# Designing a helical minibinder against Ycf48/Hcf136-like protein

The target was a photosynthesis system II assembly factor Ycf48/Hcf136-like domain-containing protein from an Ignavibacteriales bacterium, possibly a single domain of it.

Target sequence: MLNPAQPWTSTYYASVFSPTGDSVVSVGGFGLIQSRLGANATPTAHTTLTKPGTWYDIWSSAPDEVVIAVGAPTVGGVQDQVARSTNGGATWALIPMPAYSTATFWSIDMVSATNGFISGTNSAIYKTTNAGASWDSVAATGLPTGATFRKIDFVDANVGWVFASAPSTLANFIYKTTDGGATWTAQSHGISAASAGQVYGASMLDANKGMLVTWDPMPYSTIDGGTTWRRDTTIDNFSGFL

Starting binder, 77 residues: SLIMEELKEFEEEFIKKLKEAKKKGKKARQIIKEELDPELLPWRKSLLKIKKKNKKLFDEGWKILKKARVAFDKEFN

Modelled complex:
Amino acid sequence: MLNPAQPWTSTYYASVFSPTGDSVVSVGGFGLIQSRLGANATPTAHTTLTKPGTWYDIWSSAPDEVVIAVGAPTVGGVQDQVARSTNGGATWALIPMPAYSTATFWSIDMVSATNGFISGTNSAIYKTTNAGASWDSVAATGLPTGATFRKIDFVDANVGWVFASAPSTLANFIYKTTDGGATWTAQSHGISAASAGQVYGASMLDANKGMLVTWDPMPYSTIDGGTTWRRDTTIDNFSGFL
Amino acid sequence: SLIMEELKEFEEEFIKKLKEAKKKGKKARQIIKEELDPELLPWRKSLLKIKKKNKKLFDEGWKILKKARVAFDKEFN
């Protein structure tokens, strides 16, 4: 175990379940990828990638053939921020990123079995059109430079959002696209400076409704597809955000 | 299913930890940040991801999370 002060189970950051709910793949700190392939299967740790860095997010296809994990690069400049399985999480390979990216990837969202996005530090957004077998940087306009996009979330191939968690000096923390990531527009959110300002967790529940939480944490919601966001005073959202 | 079994175990452990933390005088925000983030956040993310794959299974799992929320509201309303 690479973090002896914390058990590896306490450092899980994301999991995906099969459509039946009988298989799971989980990712976490110190390069942990663990699978349980079947309701009665013993968990298997996948440490053959020899990655001491952290996985932050995971996605799987339906049926679960393709599984993709994204995370932080290992110190020393290896291209190990993306791992991919083509057999439901049974075996894994690292996917090199173009231009030898050094970004930490915080979020993956696939809009179909073949198309999707990764977002992270340094305003990074990458796109795949081949189920994560390779990734290309997105030439986008309307986004700030130097931002950390903690969450990227698409409801279809054209409409999506990025939510920024850093830096606190950003004028806006929420950006929406309606053209598949080519152009992005800052959204009105009413988040006050007193709430620490930046978004650290978010989820669009459908094309109209979504929730977010700031670092404070303070919950906000939308019912108009992210065009406006309002302080959510209902307690139902308090424990549901990252 | 595995997800339902694990989610019910999480609900039971969450309620137990919630009551223990309240006995120690912790506030709702503190309990969420200190006691629940390592366990709650991955569950929320996983359940929301399954919504696109199997809405019926998501709805069943979401009911379990709502039970934990009702227990939270009871302790902190």

The site consisted mainly of strands and loops. The binder's first helix met target Phe17 and Gly21, its second presented lysines to target Asp57, Asp64 and Asp109, and its third lay against target Ile235. All structures and binding effects described here were computed, not measured in a laboratory.

Each round made several substitutions in the best binder so far, called the parent.

## The lysines of helix 2 and the tip of helix 1

Round 1 made Pro38→Ala, Lys49→Arg and Lys52→His, and predicted affinity fell sharply. In the parent, Pro38 had no lasting contact, while Lys49 and Lys52 formed salt bridges with target Asp57 and Asp109, respectively. Histidine is shorter than lysine and mostly neutral, so it may have failed to replace that pairing, but the variant could not be placed reliably enough to tell.

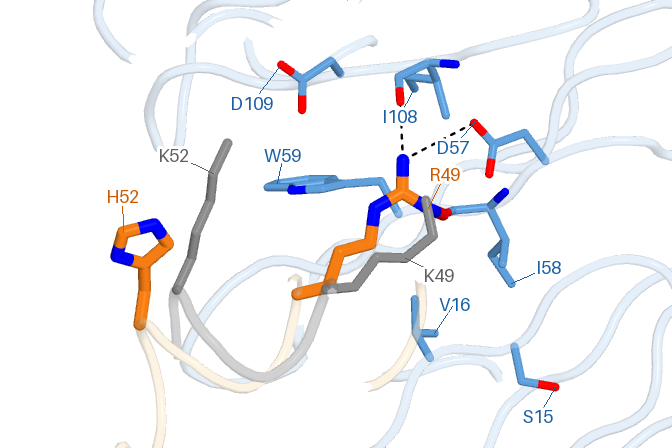
Lys49→Arg and Lys52→His near target Asp57 and Asp109, with old side chains gray, new ones orange and target residues blue. In every panel, a dashed line is a polar contact in that particular model; the text goes by what most predictions agree on, which may be fewer bonds.

Round 2 combined Leu2→Phe, Lys51→Leu, Lys52→Leu and Lys53→Phe. The modelled interaction became much weaker, with no dependable pose. The three helix 2 lysines had all donated hydrogen bonds to the target backbone, and Lys52 and Lys53 had paired with target Asp109 and Asp64. Hydrocarbon side chains can do neither, a plausible reason for the loss.

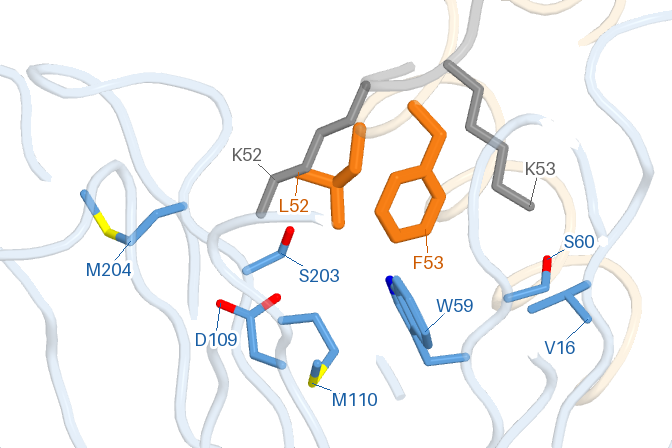
Lys53→Phe and Lys52→Leu, laid onto the parent's pose, near target Ser60 and Asp109.

With Leu2→Glu, Lys45→His and Leu57→Ile in round 3, predicted affinity dropped steeply. Binder Leu2 had rested against target Phe17, Asp22 and Arg36, Lys45 had paired with target Asp57, and Leu57 had only grazed the target. A glutamate beside target Asp22 might have been repelled, although the binder's placement was too uncertain to confirm this.

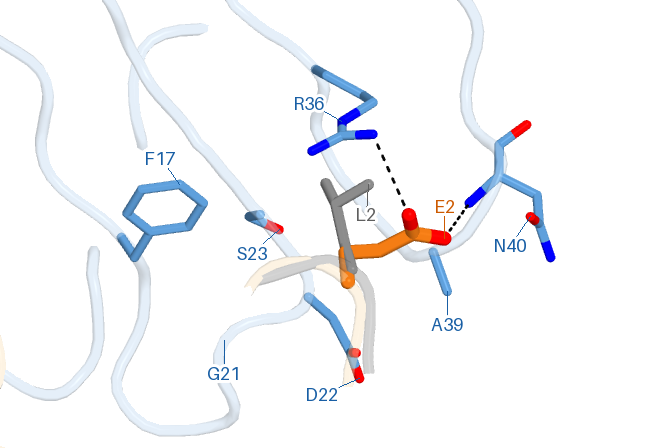
Leu2→Glu beside target Phe17, Asp22 and Arg36.

Round 4 tried Leu2→Ile and Arg69→Lys, which left predicted affinity about the same. Ile2 kept the backbone hydrogen bond to target Gly21 and exchanged contact with target Phe17 for Ala39. On helix 3, Lys69 gave up arginine's salt bridge to target Asp236 but still bonded to its backbone. The parent was retained.

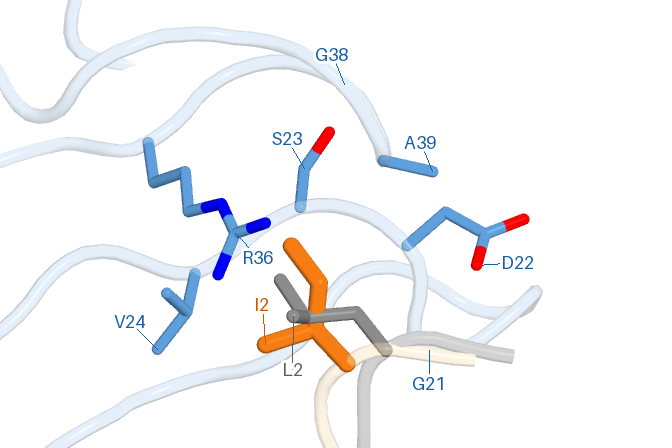
Leu2→Ile near target Gly21, Asp22 and Arg36.

Arg29→His and Lys53→His, in round 5, greatly weakened the modelled interaction and left the pose unresolved. Binder Arg29 had been marginal to the interface. Lys53, in contrast, had bonded to target Ser60 and the Phe17 backbone, touched target Pro19 and Ala62, and paired with target Asp64. Losing its reach and charge seemed the likelier cause.

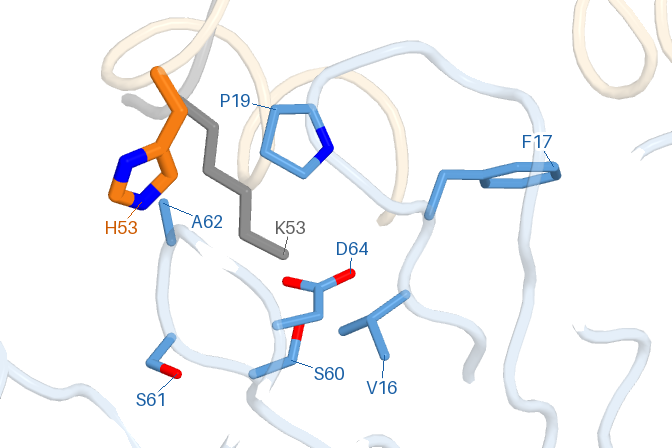
Lys53→His, laid onto the parent's pose, among target Pro19, Ser60 and Asp64.

Round 6 paired Leu2→Val with Arg69→Lys, and the modelled interaction was essentially unchanged. Val2 preserved the backbone bonds to target Gly21 and Asp22, while Lys69 merely lay against target Phe238. Position 2 apparently accepted several aliphatic side chains, and the Arg69 salt bridge looked dispensable. Neither substitution was kept.

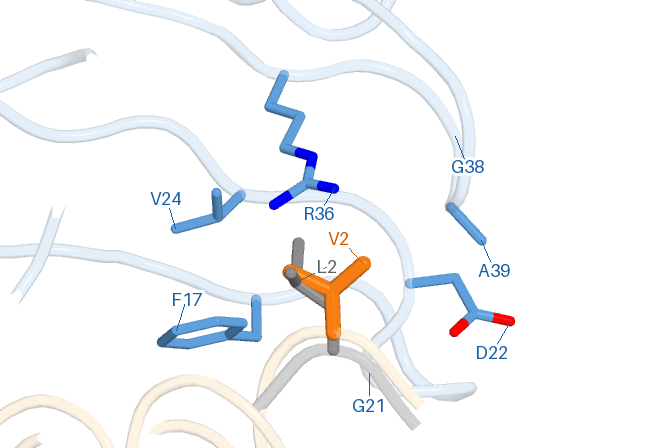
Leu2→Val near target Gly21, Asp22 and Arg36.

## The flanks of the helices

Round 7 introduced Arg29→Tyr, Leu40→His and Lys51→Arg. Predicted affinity fell a long way. Of these helix 2 residues, only Lys51 had made a firm contact, a hydrogen bond to the backbone of target Leu205, which arginine could in principle also donate. No trustworthy pose emerged, and the old contacts did not explain the loss.

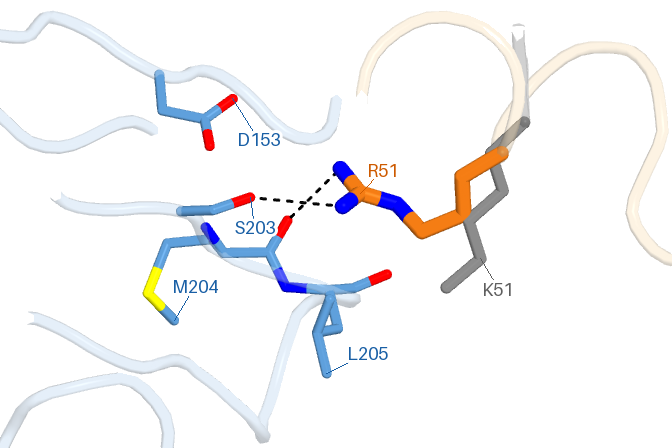
Lys51→Arg near target Leu205.

In round 8, Leu2→Phe, Glu6→Asp, Leu41→Ile and Arg69→Met weakened the modelled interaction. Binder Glu6 had paired with target Arg36, Leu41 had touched target Leu242, and Arg69 had paired with target Asp236. Shortening one charged side chain and removing another charge could have cost both salt bridges, but the variant had no reliable placement in which to check.

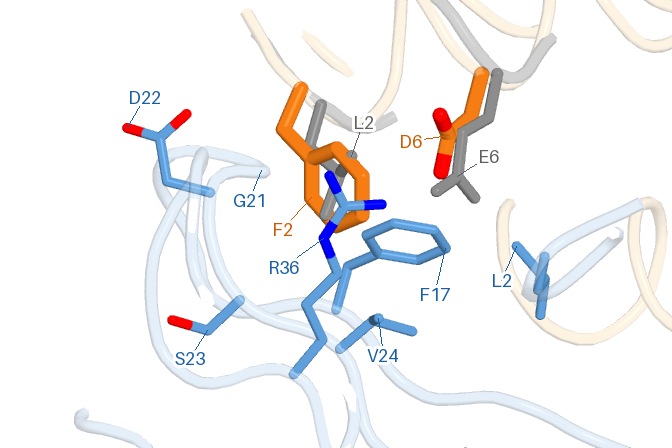
Leu2→Phe and Glu6→Asp near target Phe17, Asp22 and Arg36.

Round 9 made Arg29→Leu, Leu40→His and Arg44→Leu; predicted affinity fell, and the pose was again uncertain. None of the three had engaged the target closely, Arg44 only brushing target Ser239. An effect on the binder's own fold was possible, but the contacts offered no explanation. The starting design remained the parent.

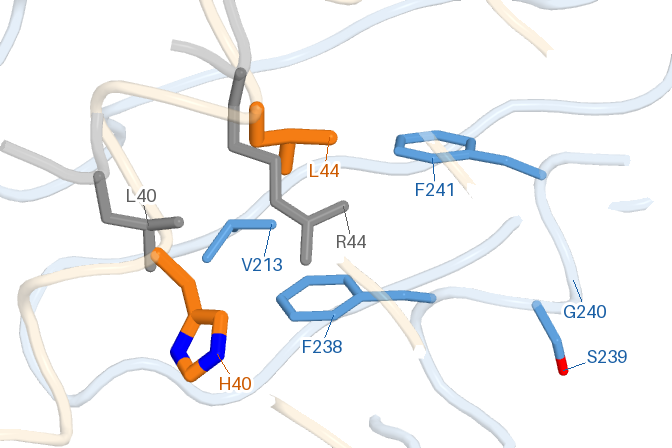
Arg44→Leu and Leu40→His near target Phe238 and Ser239.

## The middle of helix 2 and its neighbours

Round 10 brought Ile3→Leu and Leu41→Glu, and predicted affinity rose. Leu3 kept isoleucine's contacts with target Phe17 and Gly21. The binder shifted, with Glu41 lying against target Gly201 where leucine had touched target Leu242, and binder Lys52 lost its salt bridge. Glu41 formed no salt bridge, so the gain may have reflected the new seating more than charge pairing. This variant became the parent.

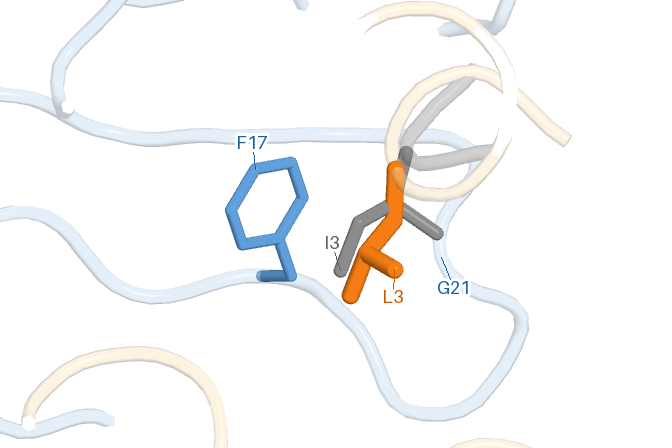
Ile3→Leu beside target Phe17 and Gly21.

Pro38→Ala, Lys45→Gln and Asp73→Ile followed in round 11. The modelled interaction grew stronger, and all three were carried forward. Ala38 settled against target Tyr200, which proline had only grazed, and alanine also suits a helix better. Gln45 traded the salt bridge with target Asp57 for a hydrogen bond to the target Ala202 backbone, while Ile73 gave target Ile235 a nonpolar partner. Pro38→Ala had also appeared in round 1, showing why a group's outcome cannot be assigned to each member.

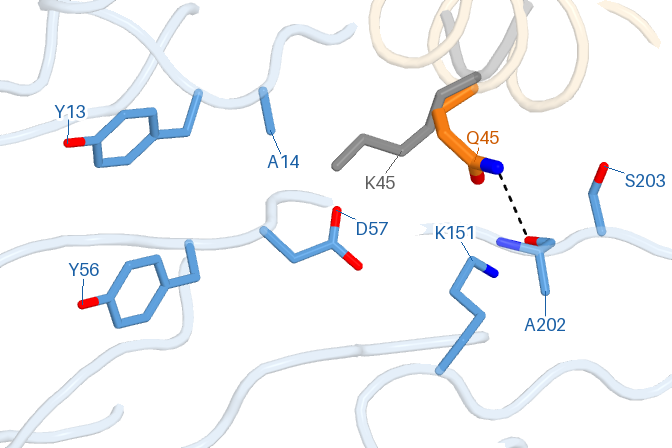
Lys45→Gln near target Asp57 and Ala202.

Round 12 tested Asn54→Ser, Arg69→Lys and Ile73→Val, which lowered predicted affinity. Ser54, in the loop after helix 2, lost asparagine's hydrogen bond to the target Pro19 backbone. Lys69 kept contact with target Leu242 but not Pro219, and Val73 scarcely reached target Ile235. These smaller side chains probably fitted more loosely, and the parent stood.

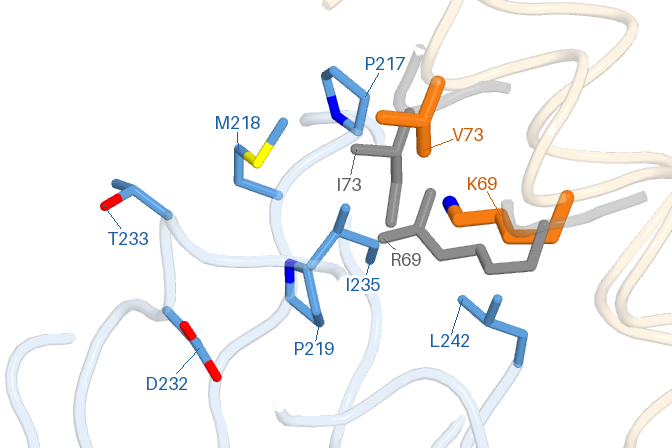
Arg69→Lys and Ile73→Val near target Pro219, Ile235 and Leu242.

Under Leu3→Ile and Arg44→Gly, in round 13, the modelled interaction weakened markedly. Ile3 made the same contacts as leucine, whereas Gly44 lost arginine's packing against target Met211. Glycine also destabilizes helices, making it the stronger suspect, although it was not tested alone. Both substitutions were discarded.

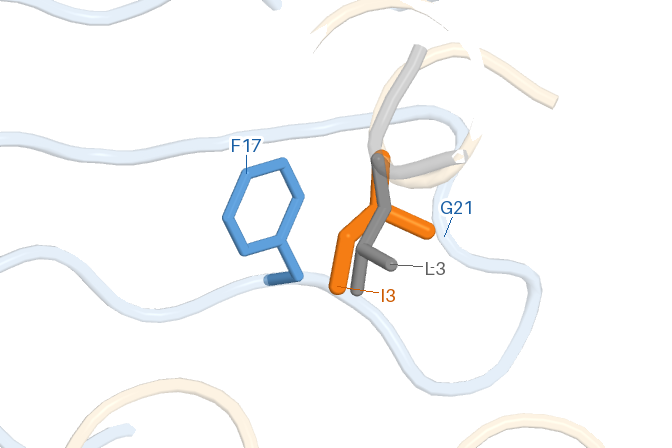
Leu3→Ile beside target Phe17 and Gly21.

## The aromatic residues facing helices 1 and 2

Round 14 made Asp37→Met and Pro42→Ile. Predicted affinity rose, giving a new parent. Asp37 had touched target Pro217 and bonded to the Met218 backbone; Met37 instead lay against target Tyr200 and Trp215. Ile42 reached target Tyr13, where proline had made no lasting contact. The pose shifted, and binder Arg44 gained a hydrogen bond to target Ser203. Covering aromatic rings with nonpolar side chains plausibly helped, as may removing another proline from helix 2.

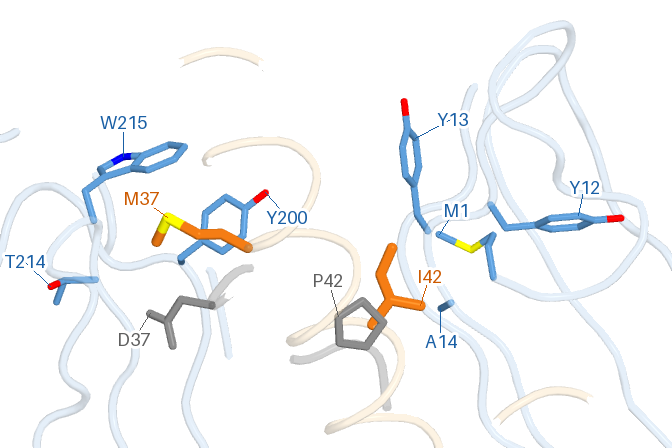
Asp37→Met and Pro42→Ile among target Tyr13, Tyr200 and Trp215.

Glu35→Asp and Glu41→Gln, in round 15, made the modelled interaction weaker and were dropped. Position 35 stayed clear of the target, and Gln41 touched target Tyr200 and Gly201 just as glutamate had, so local contacts did not explain the result. Farther away, binder Ile73, Phe76 and Asn77 lost contact with target Pro217 and Met218, suggesting that helix 3 had loosened.

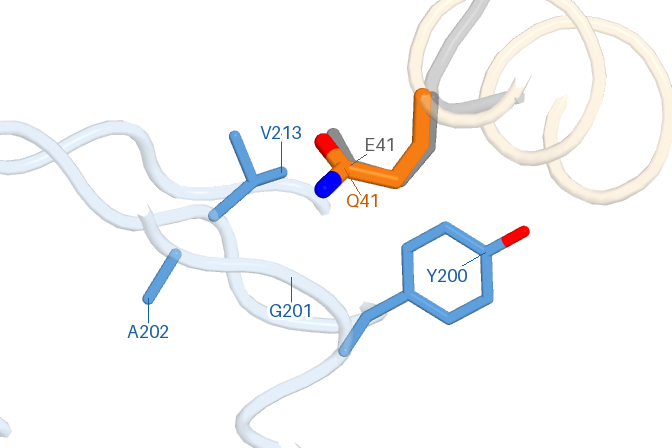
Glu41→Gln near target Tyr200 and Gly201.

Round 16 combined Leu3→Tyr, Ile31→Lys, Ser46→Thr and Lys51→Arg, and the modelled interaction strengthened. Tyr3 kept leucine's contacts with target Phe17 and Gly21. Thr46 met target Phe17 in place of serine's hydrogen bond to the target Ser15 backbone, and binder Glu6 also came against that ring. Arg51 rested on target Leu205, which lysine had only skimmed, while position 31 remained off the interface. Fuller enclosure of target Phe17 was a reasonable explanation, and all four substitutions were kept.

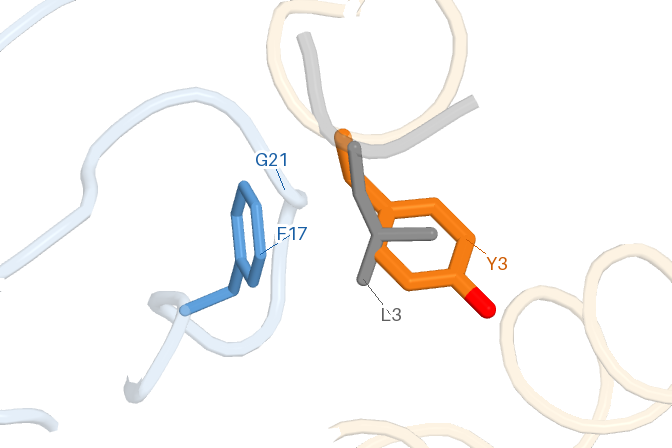
Leu3→Tyr beside target Phe17 and Gly21.

Round 17 tried Glu9→Leu, Glu34→Met and Phe76→Tyr, and predicted affinity held level. Position 9 still made no lasting contact, Met34 touched target Trp215 as glutamate had, and Tyr76 replaced phenylalanine against target Pro217. With the same partners engaged, the new side chains apparently added little, and the parent stayed.

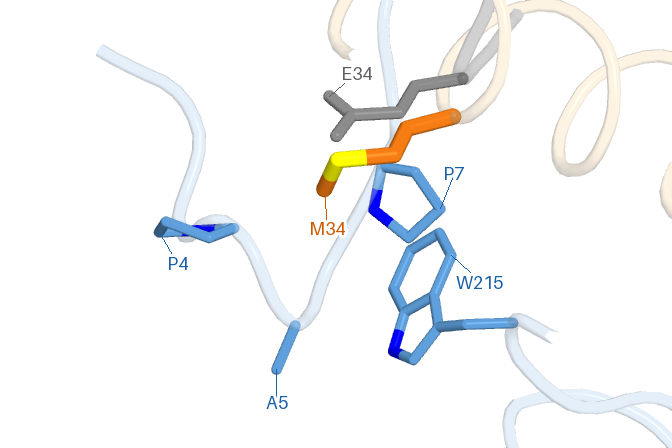
Glu34→Met beside target Trp215.

## The complete interface

The best design came from round 16 and included the substitutions kept from rounds 10, 11 and 14. Its predicted affinity was far above that of the start, and its interface was modelled with confidence.

Final binder: SLYMEELKEFEEEFIKKLKEAKKKGKKARQKIKEELMAELEIWRQTLLKIRKKNKKLFDEGWKILKKARVAFIKEFN

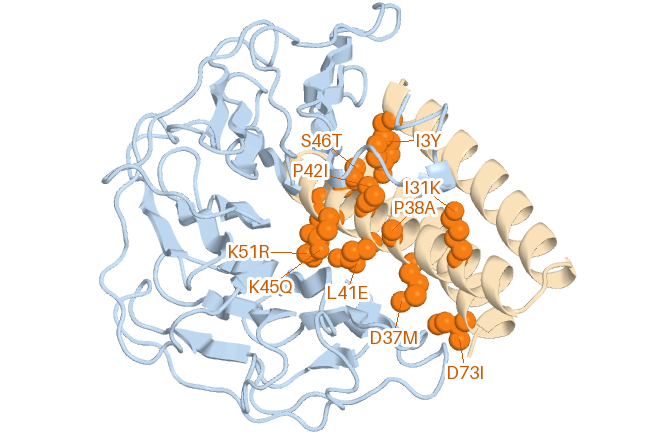
The whole final complex, with the target pale blue, the binder pale orange and side chains that differ from the start as orange spheres.

The predictions favored nonpolar cover around target Phe17, supplied by binder Tyr3, Trp43, Thr46 and Ile50. Beside it, an aliphatic residue at binder position 2 and the backbone bonds to target Gly21 held the tip of helix 1. They also favored hydrophobic side chains at binder positions 37 and 42, facing target Tyr200, Trp215 and Tyr13, and at position 73 near target Met218.

The polar part of the predicted interface called for long side chains. Binder Lys49, Lys52 and Lys53 paired with target Asp57, Asp109 and Asp64, respectively, while Arg44, Gln45 and Asn54 supplied hydrogen bonds. Glutamate was present at binder position 41 in every improved design, though its role remained unclear.

The predictions argued against histidine or hydrophobic residues at binder positions 52 and 53, glycine at 44, and shorter side chains at 54 and 73. The improved designs also shed the prolines at 38 and 42. Because substitutions always came in groups, each of these preferences remained an inference.